Target, an MmcQ/YjbR family DNA-binding protein from Coprobacillus cateniformis: MKTRQEIITYCLTYQNVYEDYPFSDTNWTCMRHHENHKIFAWIFERNGSIWVNVKGTKGWLDFFREKYKSVVPGYHLSKEHWNSIILDGTVDPKDIEIMIQESYDITLVKRKRK

Starting binder, a nanobody numbered sequentially along its chain: QVKLEESGGGSVQTGGSLRLTCAASGRTSSILLTGWFRQAPGKEREFVSGISLSDGDKGYADSVKGRFTISRDNAKNTVDLQMNSLKPEDTAIYYCAAKARDYSSGYRSFKDYWGQGTQVTVSS

Folding the sequences together gives this model.
């Protein structure tokens, strides 16, 4: 997974979601739940690569930051709750899917303590 | 559903070693990630180490690199944390956590499971 369209297509496989452009700058794609309109993925181009911002829990955010040089604290978002995935070919697609799935799950319902 | 049980906690002097074991039961084939977290009095819970069960890749917090080793035994459904060169700063309740596929929602989803914790005390 490297392209904006590949990530958008993957996110659209989740139930009851939609693609949105909240800014006049259409570089910023967000993927939202229809149920509560919360964003579970930001998709944008930066420095020649597609970046994906995903929400997660601090411990699992730290695990993926330790596993990958191309997983970094969330760009323009809370570093405590978001990671950025740089789609430069070095991040395993299975782990991209795990991180997106977690973001989808935790943005669909109220966040539980821990 | 998945149940996690920690064991191996206790008291040890600075420089000592302990081995923690996280035993998983229930739908263990649904587990994708297992990790160790810790919480000292008055502090937030923090990541210690984790392992991806699909590829065996491991991660360690900077504060424990070179001292702690995570390992797994798929036959026993256990994940161990070998803690060497222990310091008073390692004193905490240690929790095992797993991220697993959740089949109960009718949708593709994950769920986090937590053990009840085991106390590790390192005295000077």
């Amino acid at each position: 997974m490297k392209t904006r369209q590949e990530i958008i297509t993957y996110c659209l496989t989740y139930q009851n979601v939609y693609e949105d452009y909240p800014f006049s700058d259409t570089n910023w794609t967000c993927m939202r739940h229809h149920e509560n309109h919360k964003i579970f993925a930001w998709i944008f181009e930066r420095n020649g690569s597609i970046w994906v911002n995903v929400k997660g829990t601090k411990g699992w955010l730290d695990f993926f930051r330790e596993k990958y040089k191309s997983v970094v604290p969330g760009y323009h978002l809370s570093k405590e709750h978001w990671n950025s995935i740089i789609l430069d070919g070095t991040v395993d697609p299975k782990d991209i899917e795990i991180m997106i799935q977690e973001s989808y799950d935790i943005t669909l319902v109220k966040r539980k303590r821990k | 559903q998945v149940k996690l049980e920690e064991s191996g906690g206790g008291s040890v002097q600075t420089g000592g070693s302990l081995r923690l074991t996280c035993a998983a039961s229930g739908r263990t084939s649904s587990i994708l990630l297992t990790g160790w977290f810790r919480q000292a009095p008055g502090k937030e819970r923090e990541f210690v180490s984790g392992i991806s069960l699909s590829d065996g890749d491991k991660g360690y917090a900077d504060s424990v690199k070179g001292r702690f080793t995570i390992s797994r035994d798929n036959a026993k459904n256990t994940v161990d944390l070998q803690m060497n060169s222990l310091k008073p700063e390692d004193t905490a309740i240690y929790y095992c956590a797993a991220k697993a596929r959740d089949y109960s929602s009718g949708y593709r989803s994950f769920k986090d499971y937590w053990g009840q914790g085991t106390q590790v005390t390192v005295s000077s």

The site lay mainly on two helical stretches of the target. One presented the aromatic residues Trp60, Phe63 and Phe64, followed by Glu66 and Lys67. The other carried Ile98 among the polar residues Asp95, Gln101, Glu102 and Asp105, with Thr13, Tyr14 and Gln15 nearby. The starting nanobody met this surface with all three CDRs and with framework residues, notably Phe37 and Phe47. All structures and binding effects described here were computed, and none is an experimental finding.

Round 1 tried S52W in CDR2, and the predicted effect was negative. The binder's Ser52 had only grazed target Phe63 and Lys67, whereas tryptophan packed against both and against Phe64, Asp95 and Ile98. The binder's Asp55 also ceased to sit near two target aspartates. These apparently helpful changes did not explain the setback, and the starting design remained the incumbent.

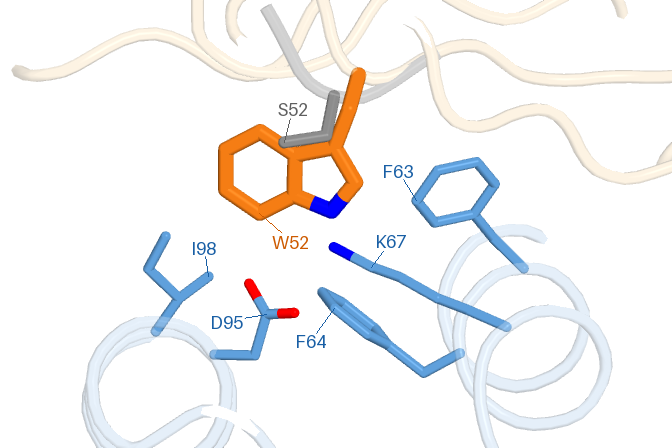
S52W beside target Phe63, Phe64, Lys67, Asp95 and Ile98, with the old side chain gray, the new one orange and target residues blue. Each close-up shows one of several predicted models, with close polar atoms joined by dashes; some don't hold up in repeat predictions, and the text doesn't count them.

With G35S in round 2, the modelled interaction became much weaker. Gly35 of CDR1 had lightly touched target Trp60, and with serine there the complex could not be modelled confidently. Glycine has no side chain, so even a small addition may have crowded this spot.

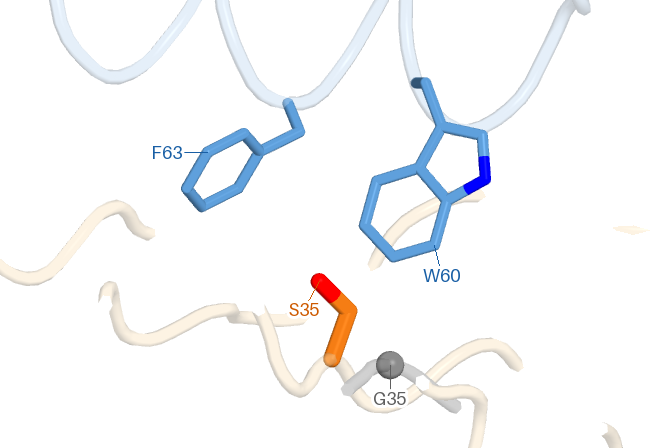
G35S near target Trp60 and Phe63.

Round 3 made F110L in CDR3, with a strongly positive predicted effect. Phenylalanine had rested on target Ile98 and Gln101. Leucine rested on Gln101 and Glu102 and kept the backbone hydrogen bond to Asp105. Elsewhere, the binder's Leu33 reached target Ile98, its Phe47 traded target Gly59 for Glu66, and its Ser52 formed a hydrogen bond to Lys67. The smaller side chain may have let the whole binder settle better against the helices. This design became the incumbent.

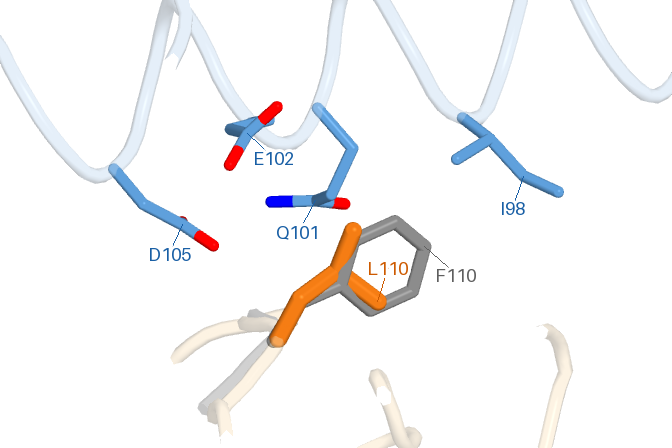
F110L among target Ile98, Gln101, Glu102 and Asp105.

S52W/G59H, in round 4, greatly weakened the modelled interaction. In CDR2, Trp52 exchanged serine's hydrogen bond to target Lys67 for packing on Lys67, Asp95 and Ile98, while His59 pressed on Phe63 and Lys67, where glycine had made little contact. The salt bridge to Lys67 passed from the binder's Asp55 to its Asp57, and its Leu33 lost target Phe64 and Ile98. Added bulk in CDR2 may have disturbed the neighboring hydrophobic packing.

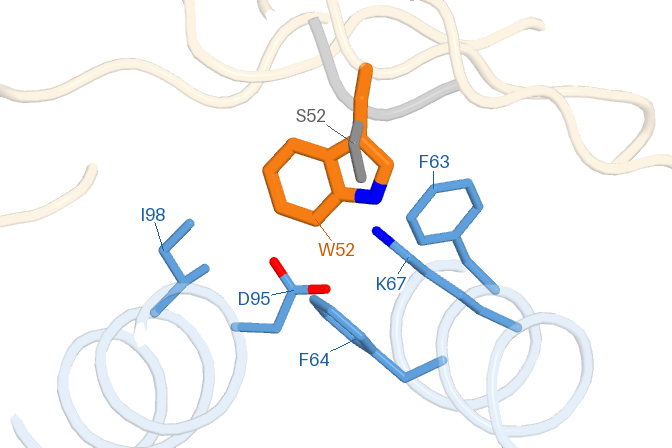
S52W with target Phe63, Phe64, Lys67, Asp95 and Ile98.

For G50F/A97F in round 5, the predicted effect was strongly negative. Gly50 of CDR2 had brushed target Phe63, and Ala97 of CDR3 had brushed Trp60. With both enlarged, no reliable binding arrangement emerged. Aromatic rings often pack well together, but there was probably too little room for at least one of these.

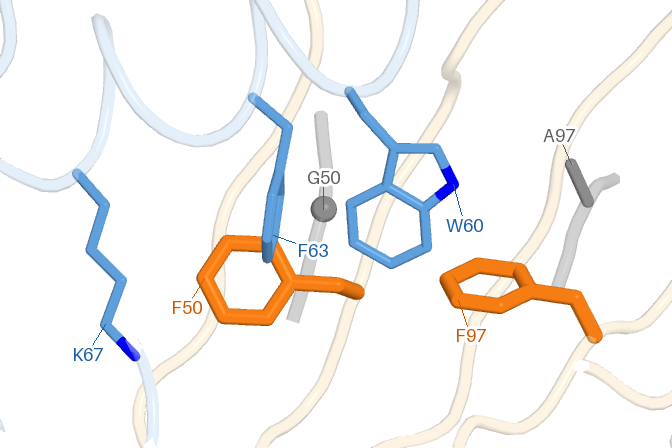
G50F/A97F near target Trp60, Phe63 and Lys67.

Round 6 combined A97L/A98I/Y107S/L110R in CDR3, and the modelled interaction weakened sharply. The two alanines had lain at the edge of target Trp60, Tyr107 had packed on Gln15, and Leu110 on Gln101 and Glu102. The variant's placement was uncertain, so crowding near Trp60 could not be separated from the other changes as a cause.

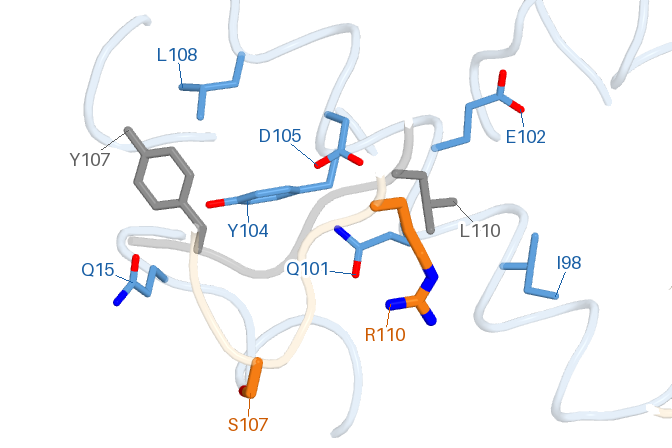
L110R and Y107S with target Gln15, Gln101, Glu102 and Asp105.

The predicted effect of R108N, in round 7, was negative. Arg108 of CDR3 had made hydrogen bonds to target Thr13, including its backbone, and had lain against Tyr14. Asparagine kept only the backbone hydrogen bond to Gln101, and the binder's Tyr107 lost its packing on target Gln15. Arginine combines a long stem with a flat, hydrogen-bonding tip, and asparagine was probably too short to replace it.

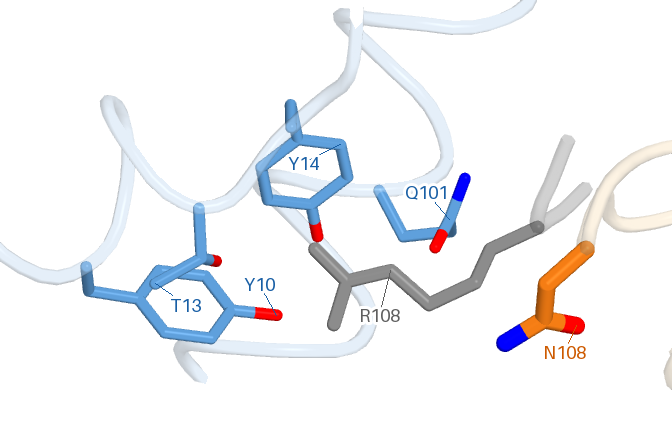
R108N near target Thr13, Tyr14 and Gln101.

In round 8, L33I/K58A strengthened the modelled interaction. Ile33 of CDR1 kept leucine's contacts with target Trp60, Phe63 and Phe64 but gave up Ile98. In CDR2, Ala58 just reached target Lys67, where lysine had made no lasting contact. The binder's Ala97 and Asp112 both gained packing on Trp60. A closer fit around that tryptophan may have explained the gain, though neither edit was tested alone. Both passed into the new incumbent.

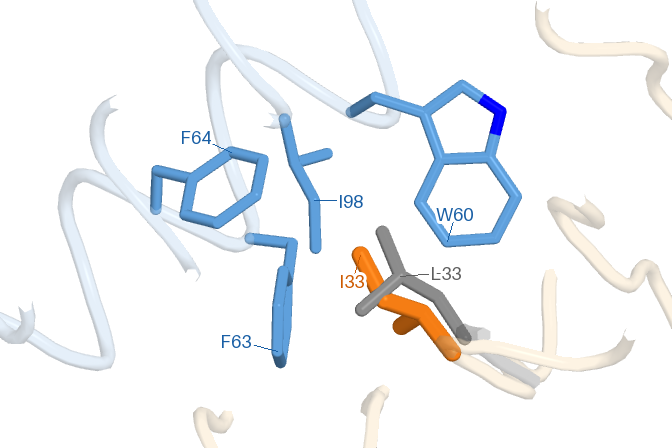
L33I against target Trp60, Phe63, Phe64 and Ile98.

Round 9 brought D55I/D57Y/Y107F/S109L and a large negative predicted effect. In CDR2, Ile55 lost the salt bridge to target Lys67 and made a backbone hydrogen bond to Asp92, while Tyr57 touched Lys67 less than aspartate had. The binder's Ser52 and Ser54 gained hydrogen bonds to target Asp95. In CDR3, Phe107 packed on target Gln15, Leu108 and Lys110, and Leu109 on Asp105, but Arg108 lost its hold on Thr13 and Tyr14. The new contacts apparently failed to repay the losses at Lys67 and around Arg108.

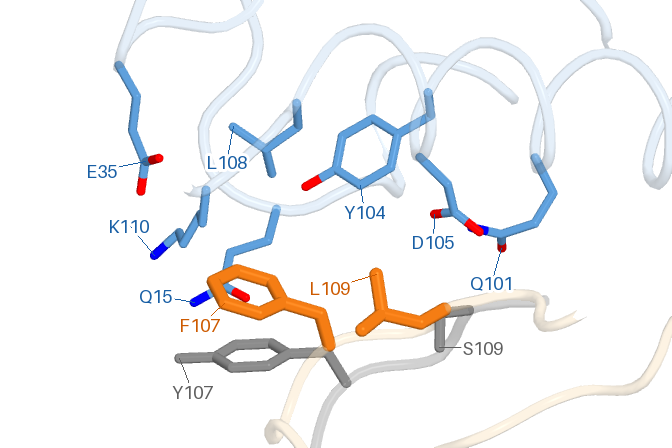
Y107F and S109L near target Gln15, Asp105, Leu108 and Lys110.

I33V/A98H/Y107N/D112F left the modelled interaction far weaker in round 10. Three of the replaced binder residues had met target Trp60: Ile33 by packing, Ala98 glancingly, and Asp112 by both packing and a hydrogen bond. Tyr107 had only skimmed target Gln15. The complex had no dependable geometry, but reshaping so much around Trp60 was a plausible cause.

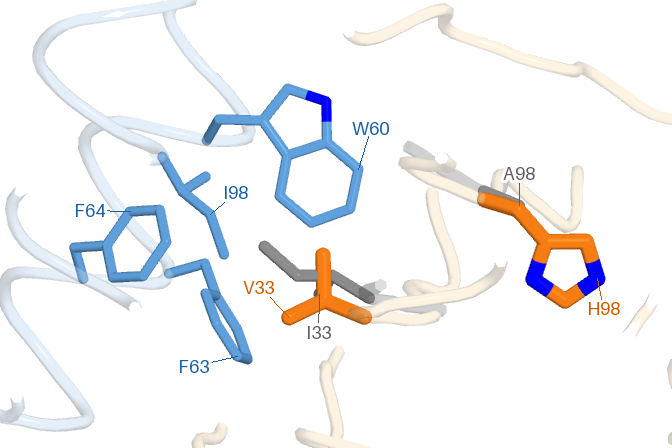
I33V and A98H beside target Trp60, Phe63, Phe64 and Ile98.

Round 11 tested Y107N alone, and the predicted effect was neutral. Asparagine skimmed target Gln15 as tyrosine had, and the binder's Arg108 gained a hydrogen bond to the Thr13 backbone. The ring at position 107 thus seemed dispensable, which pointed to the other edits in round 10. The incumbent kept its tyrosine.

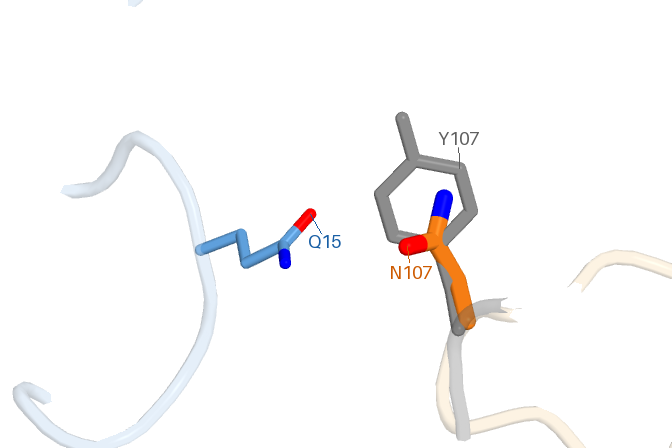
Y107N next to target Gln15.

The predicted effect of S52G/D57G/A58T/K99L, in round 12, was positive. In CDR2, Gly52 gave up a hydrogen bond to target Lys67 and Gly57 gave up packing on it, while Thr58 lightly touched Phe63, Glu66 and Lys67. In CDR3, Leu99 kept lysine's packing on target Trp60 without its salt bridge to Glu102. The binder's Asp112 no longer packed on Trp60, but it also no longer lay near the like-charged Glu102. A less crowded CDR2 or a nonpolar neighbor for Trp60 may have helped, though no single edit could be credited. All four entered the incumbent.

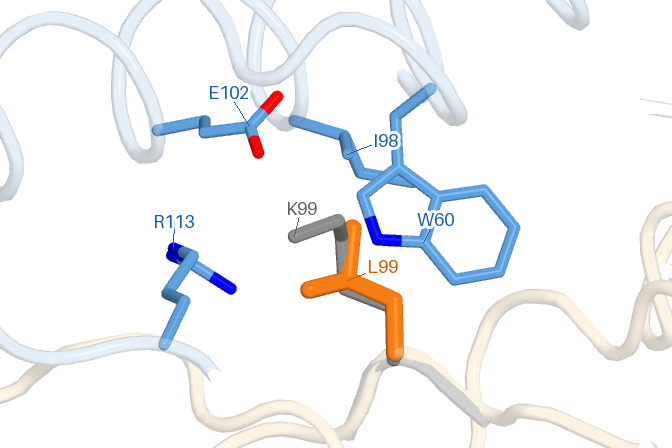
K99L with target Trp60, Ile98 and Glu102.

Round 13 applied I33V/I51G/L99R/Y107V, and the modelled interaction became much weaker. The binder's shorter Val33 lost target Phe64, and its Ala97 lost packing on Trp60. Arg99 stayed on Trp60 and formed a salt bridge with target Glu102, while positions 51 and 107 remained marginal contacts. Poorer packing on the aromatic patch may have outweighed the charge pair, and glycine at 51 may also have loosened CDR2.

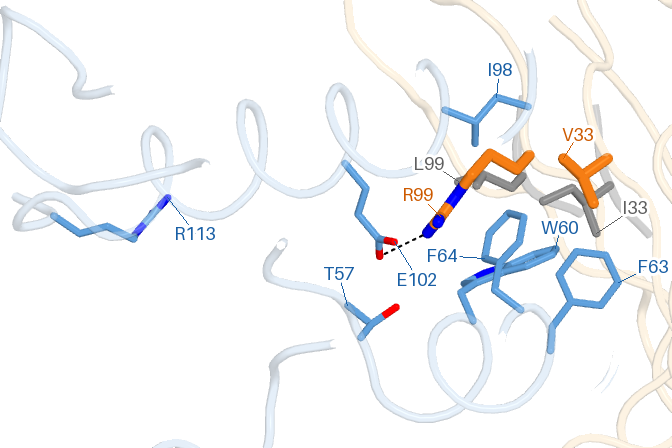
I33V and L99R with target Trp60, Phe63, Phe64 and Glu102.

G50L/T58W had a strongly negative predicted effect in round 14. Both CDR2 residues had lain lightly against target Phe63, with Thr58 also near Glu66 and Lys67. The bulkier pair could not be placed on the target with confidence. As in round 5, enlarging Gly50 was a suspect, but it was again accompanied by another edit.

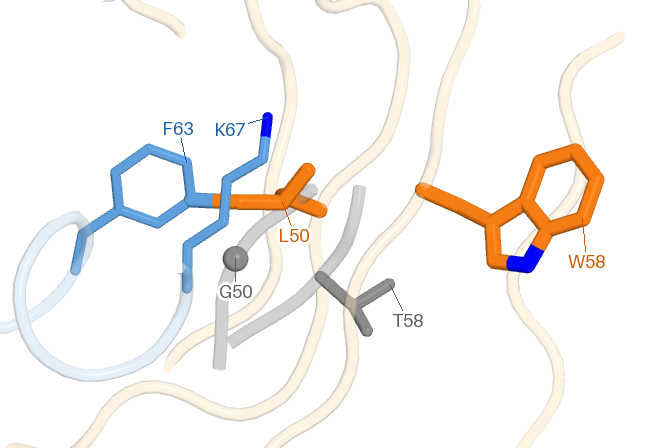
G50L/T58W near target Phe63 and Lys67.

After A97V in round 15, the modelled interaction was essentially unchanged. Valine in CDR3 packed on target Trp60 as alanine had. The binder's Asp112 regained packing on that ring, while its Phe47 lost target Glu66. The position evidently tolerated modest growth without profiting from it, and the incumbent kept alanine.

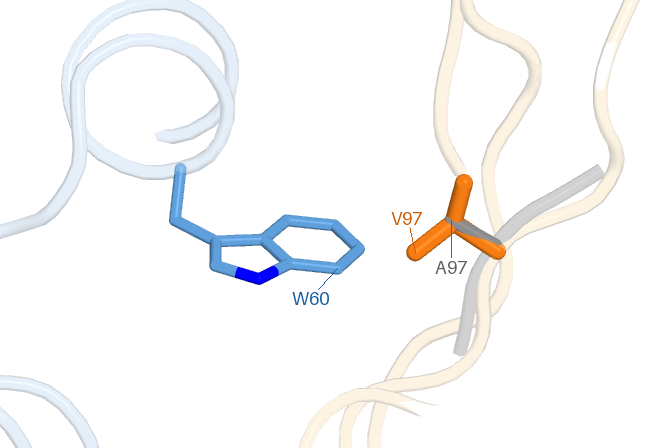
A97V against target Trp60.

Round 16 made T58S, with a neutral predicted effect. Serine in CDR2 stayed loosely beside target Glu66 and Lys67 and lost a faint contact with Phe63. Threonine's methyl group appeared to contribute little, and the incumbent stood.

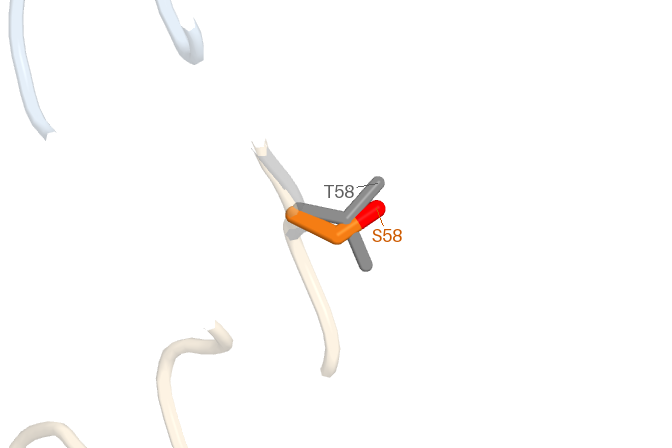
T58S, with no target residue close enough to be drawn.

T58K, in round 17, left the modelled interaction about as strong as before. The restored lysine only grazed target Glu66 and Lys67, forming no salt bridge, and the binder's Asp112 again lay near target Glu102. Position 58 seemed too peripheral for charge to matter much, which suggested that the gains of rounds 8 and 12 had come mainly from their other edits. Threonine was retained.

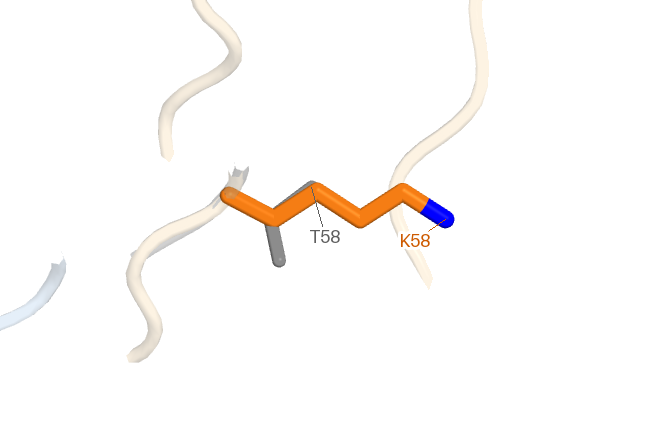
T58K, shown without target residues because none lies near enough.

In round 18, I33K/K111L produced a large negative predicted effect. The binder's Lys33 still packed on target Trp60, Phe63 and Phe64 and made a salt bridge with Asp95, but it brought its charge close to Lys67. Leu111 of CDR3 made only faint new contacts with target Arg111 and Lys112, and the binder's Ala97 lost its packing on Trp60. Placing a charge in the aromatic patch was the likelier cost, although the edits were not separated.

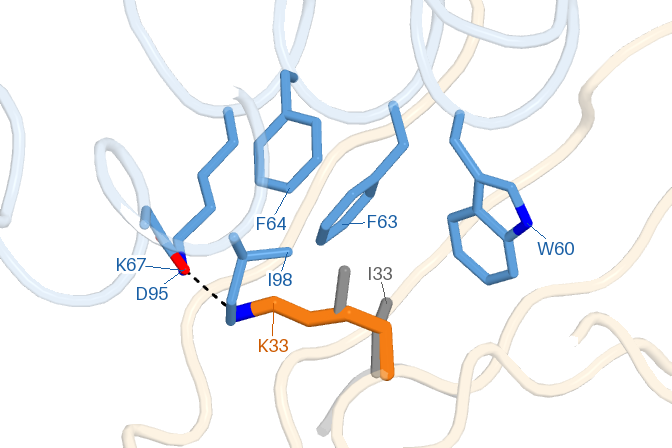
I33K among target Trp60, Phe63, Phe64, Lys67 and Asp95.

With G57S/D112Y in round 19, the modelled interaction weakened greatly. Ser57 of CDR2 gained packing and a hydrogen bond with target Lys67. Tyr112 of CDR3 packed on target Trp60 and Glu102 and hydrogen-bonded to the latter, but aspartate's hydrogen bond to Trp60 was gone, as was the packing of the binder's Ala97 on that ring. Those losses at Trp60 may have mattered more than the added contacts.

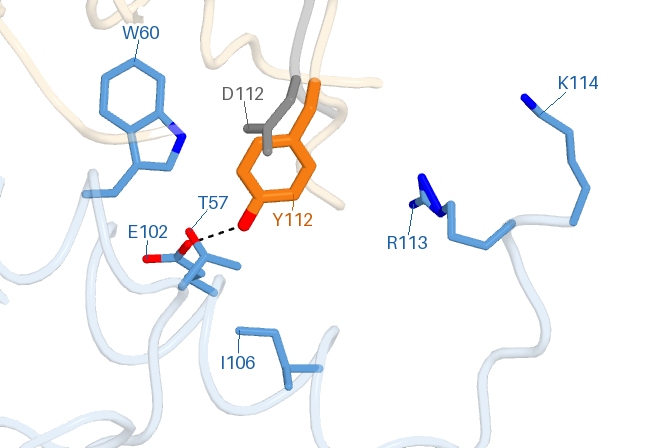
D112Y beside target Trp60 and Glu102.

The best design was the incumbent from round 12, which differed from the start by L33I/S52G/D57G/K58T/K99L/F110L. Its interface was modelled with confidence, and its predicted interaction was much stronger than that of the starting nanobody.

Final sequence: QVKLEESGGGSVQTGGSLRLTCAASGRTSSILITGWFRQAPGKEREFVSGIGLSDGGTGYADSVKGRFTISRDNAKNTVDLQMNSLKPEDTAIYYCAALARDYSSGYRSLKDYWGQGTQVTVSS

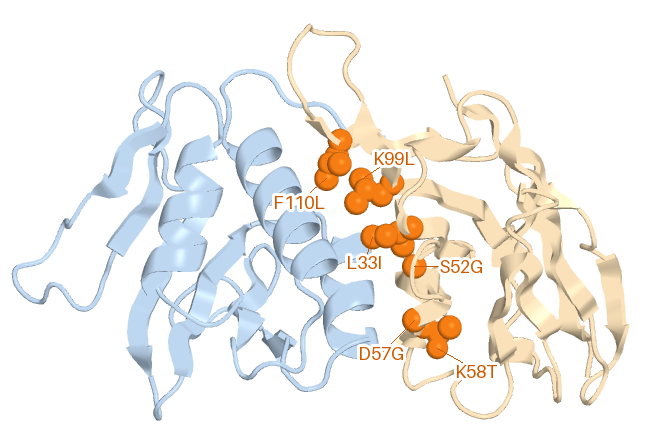
The whole final complex, with the target pale blue, the binder pale orange and side chains that differ from the start shown as orange spheres.

The predictions favored a close, largely hydrophobic fit over target Trp60, Phe63 and Phe64. On the binder, this meant isoleucine at 33, framework Phe37 and Phe47, alanine or valine at 97 and leucine at 99, with Asp112 accepting a hydrogen bond from Trp60. Along the other target helix, Leu32 covered Ile98, and leucine suited position 110 better than phenylalanine. Arg108 supplied the reach to target Thr13 and Tyr14, while the binder's Asp55 and Lys65 paired with target Lys67 and Glu66. Binder positions 58 and 107 tolerated some variety.

The predictions disfavored serine in place of the binder's Gly35, tryptophan at 52 and the shorter asparagine at 108. On the less direct evidence of combined edits, they also argued against bulk at 50 and 98, valine or a charge at 33, and an aromatic ring in place of Asp112. New salt bridges and extra contacts did not rescue designs that lost packing on the target's aromatic patch.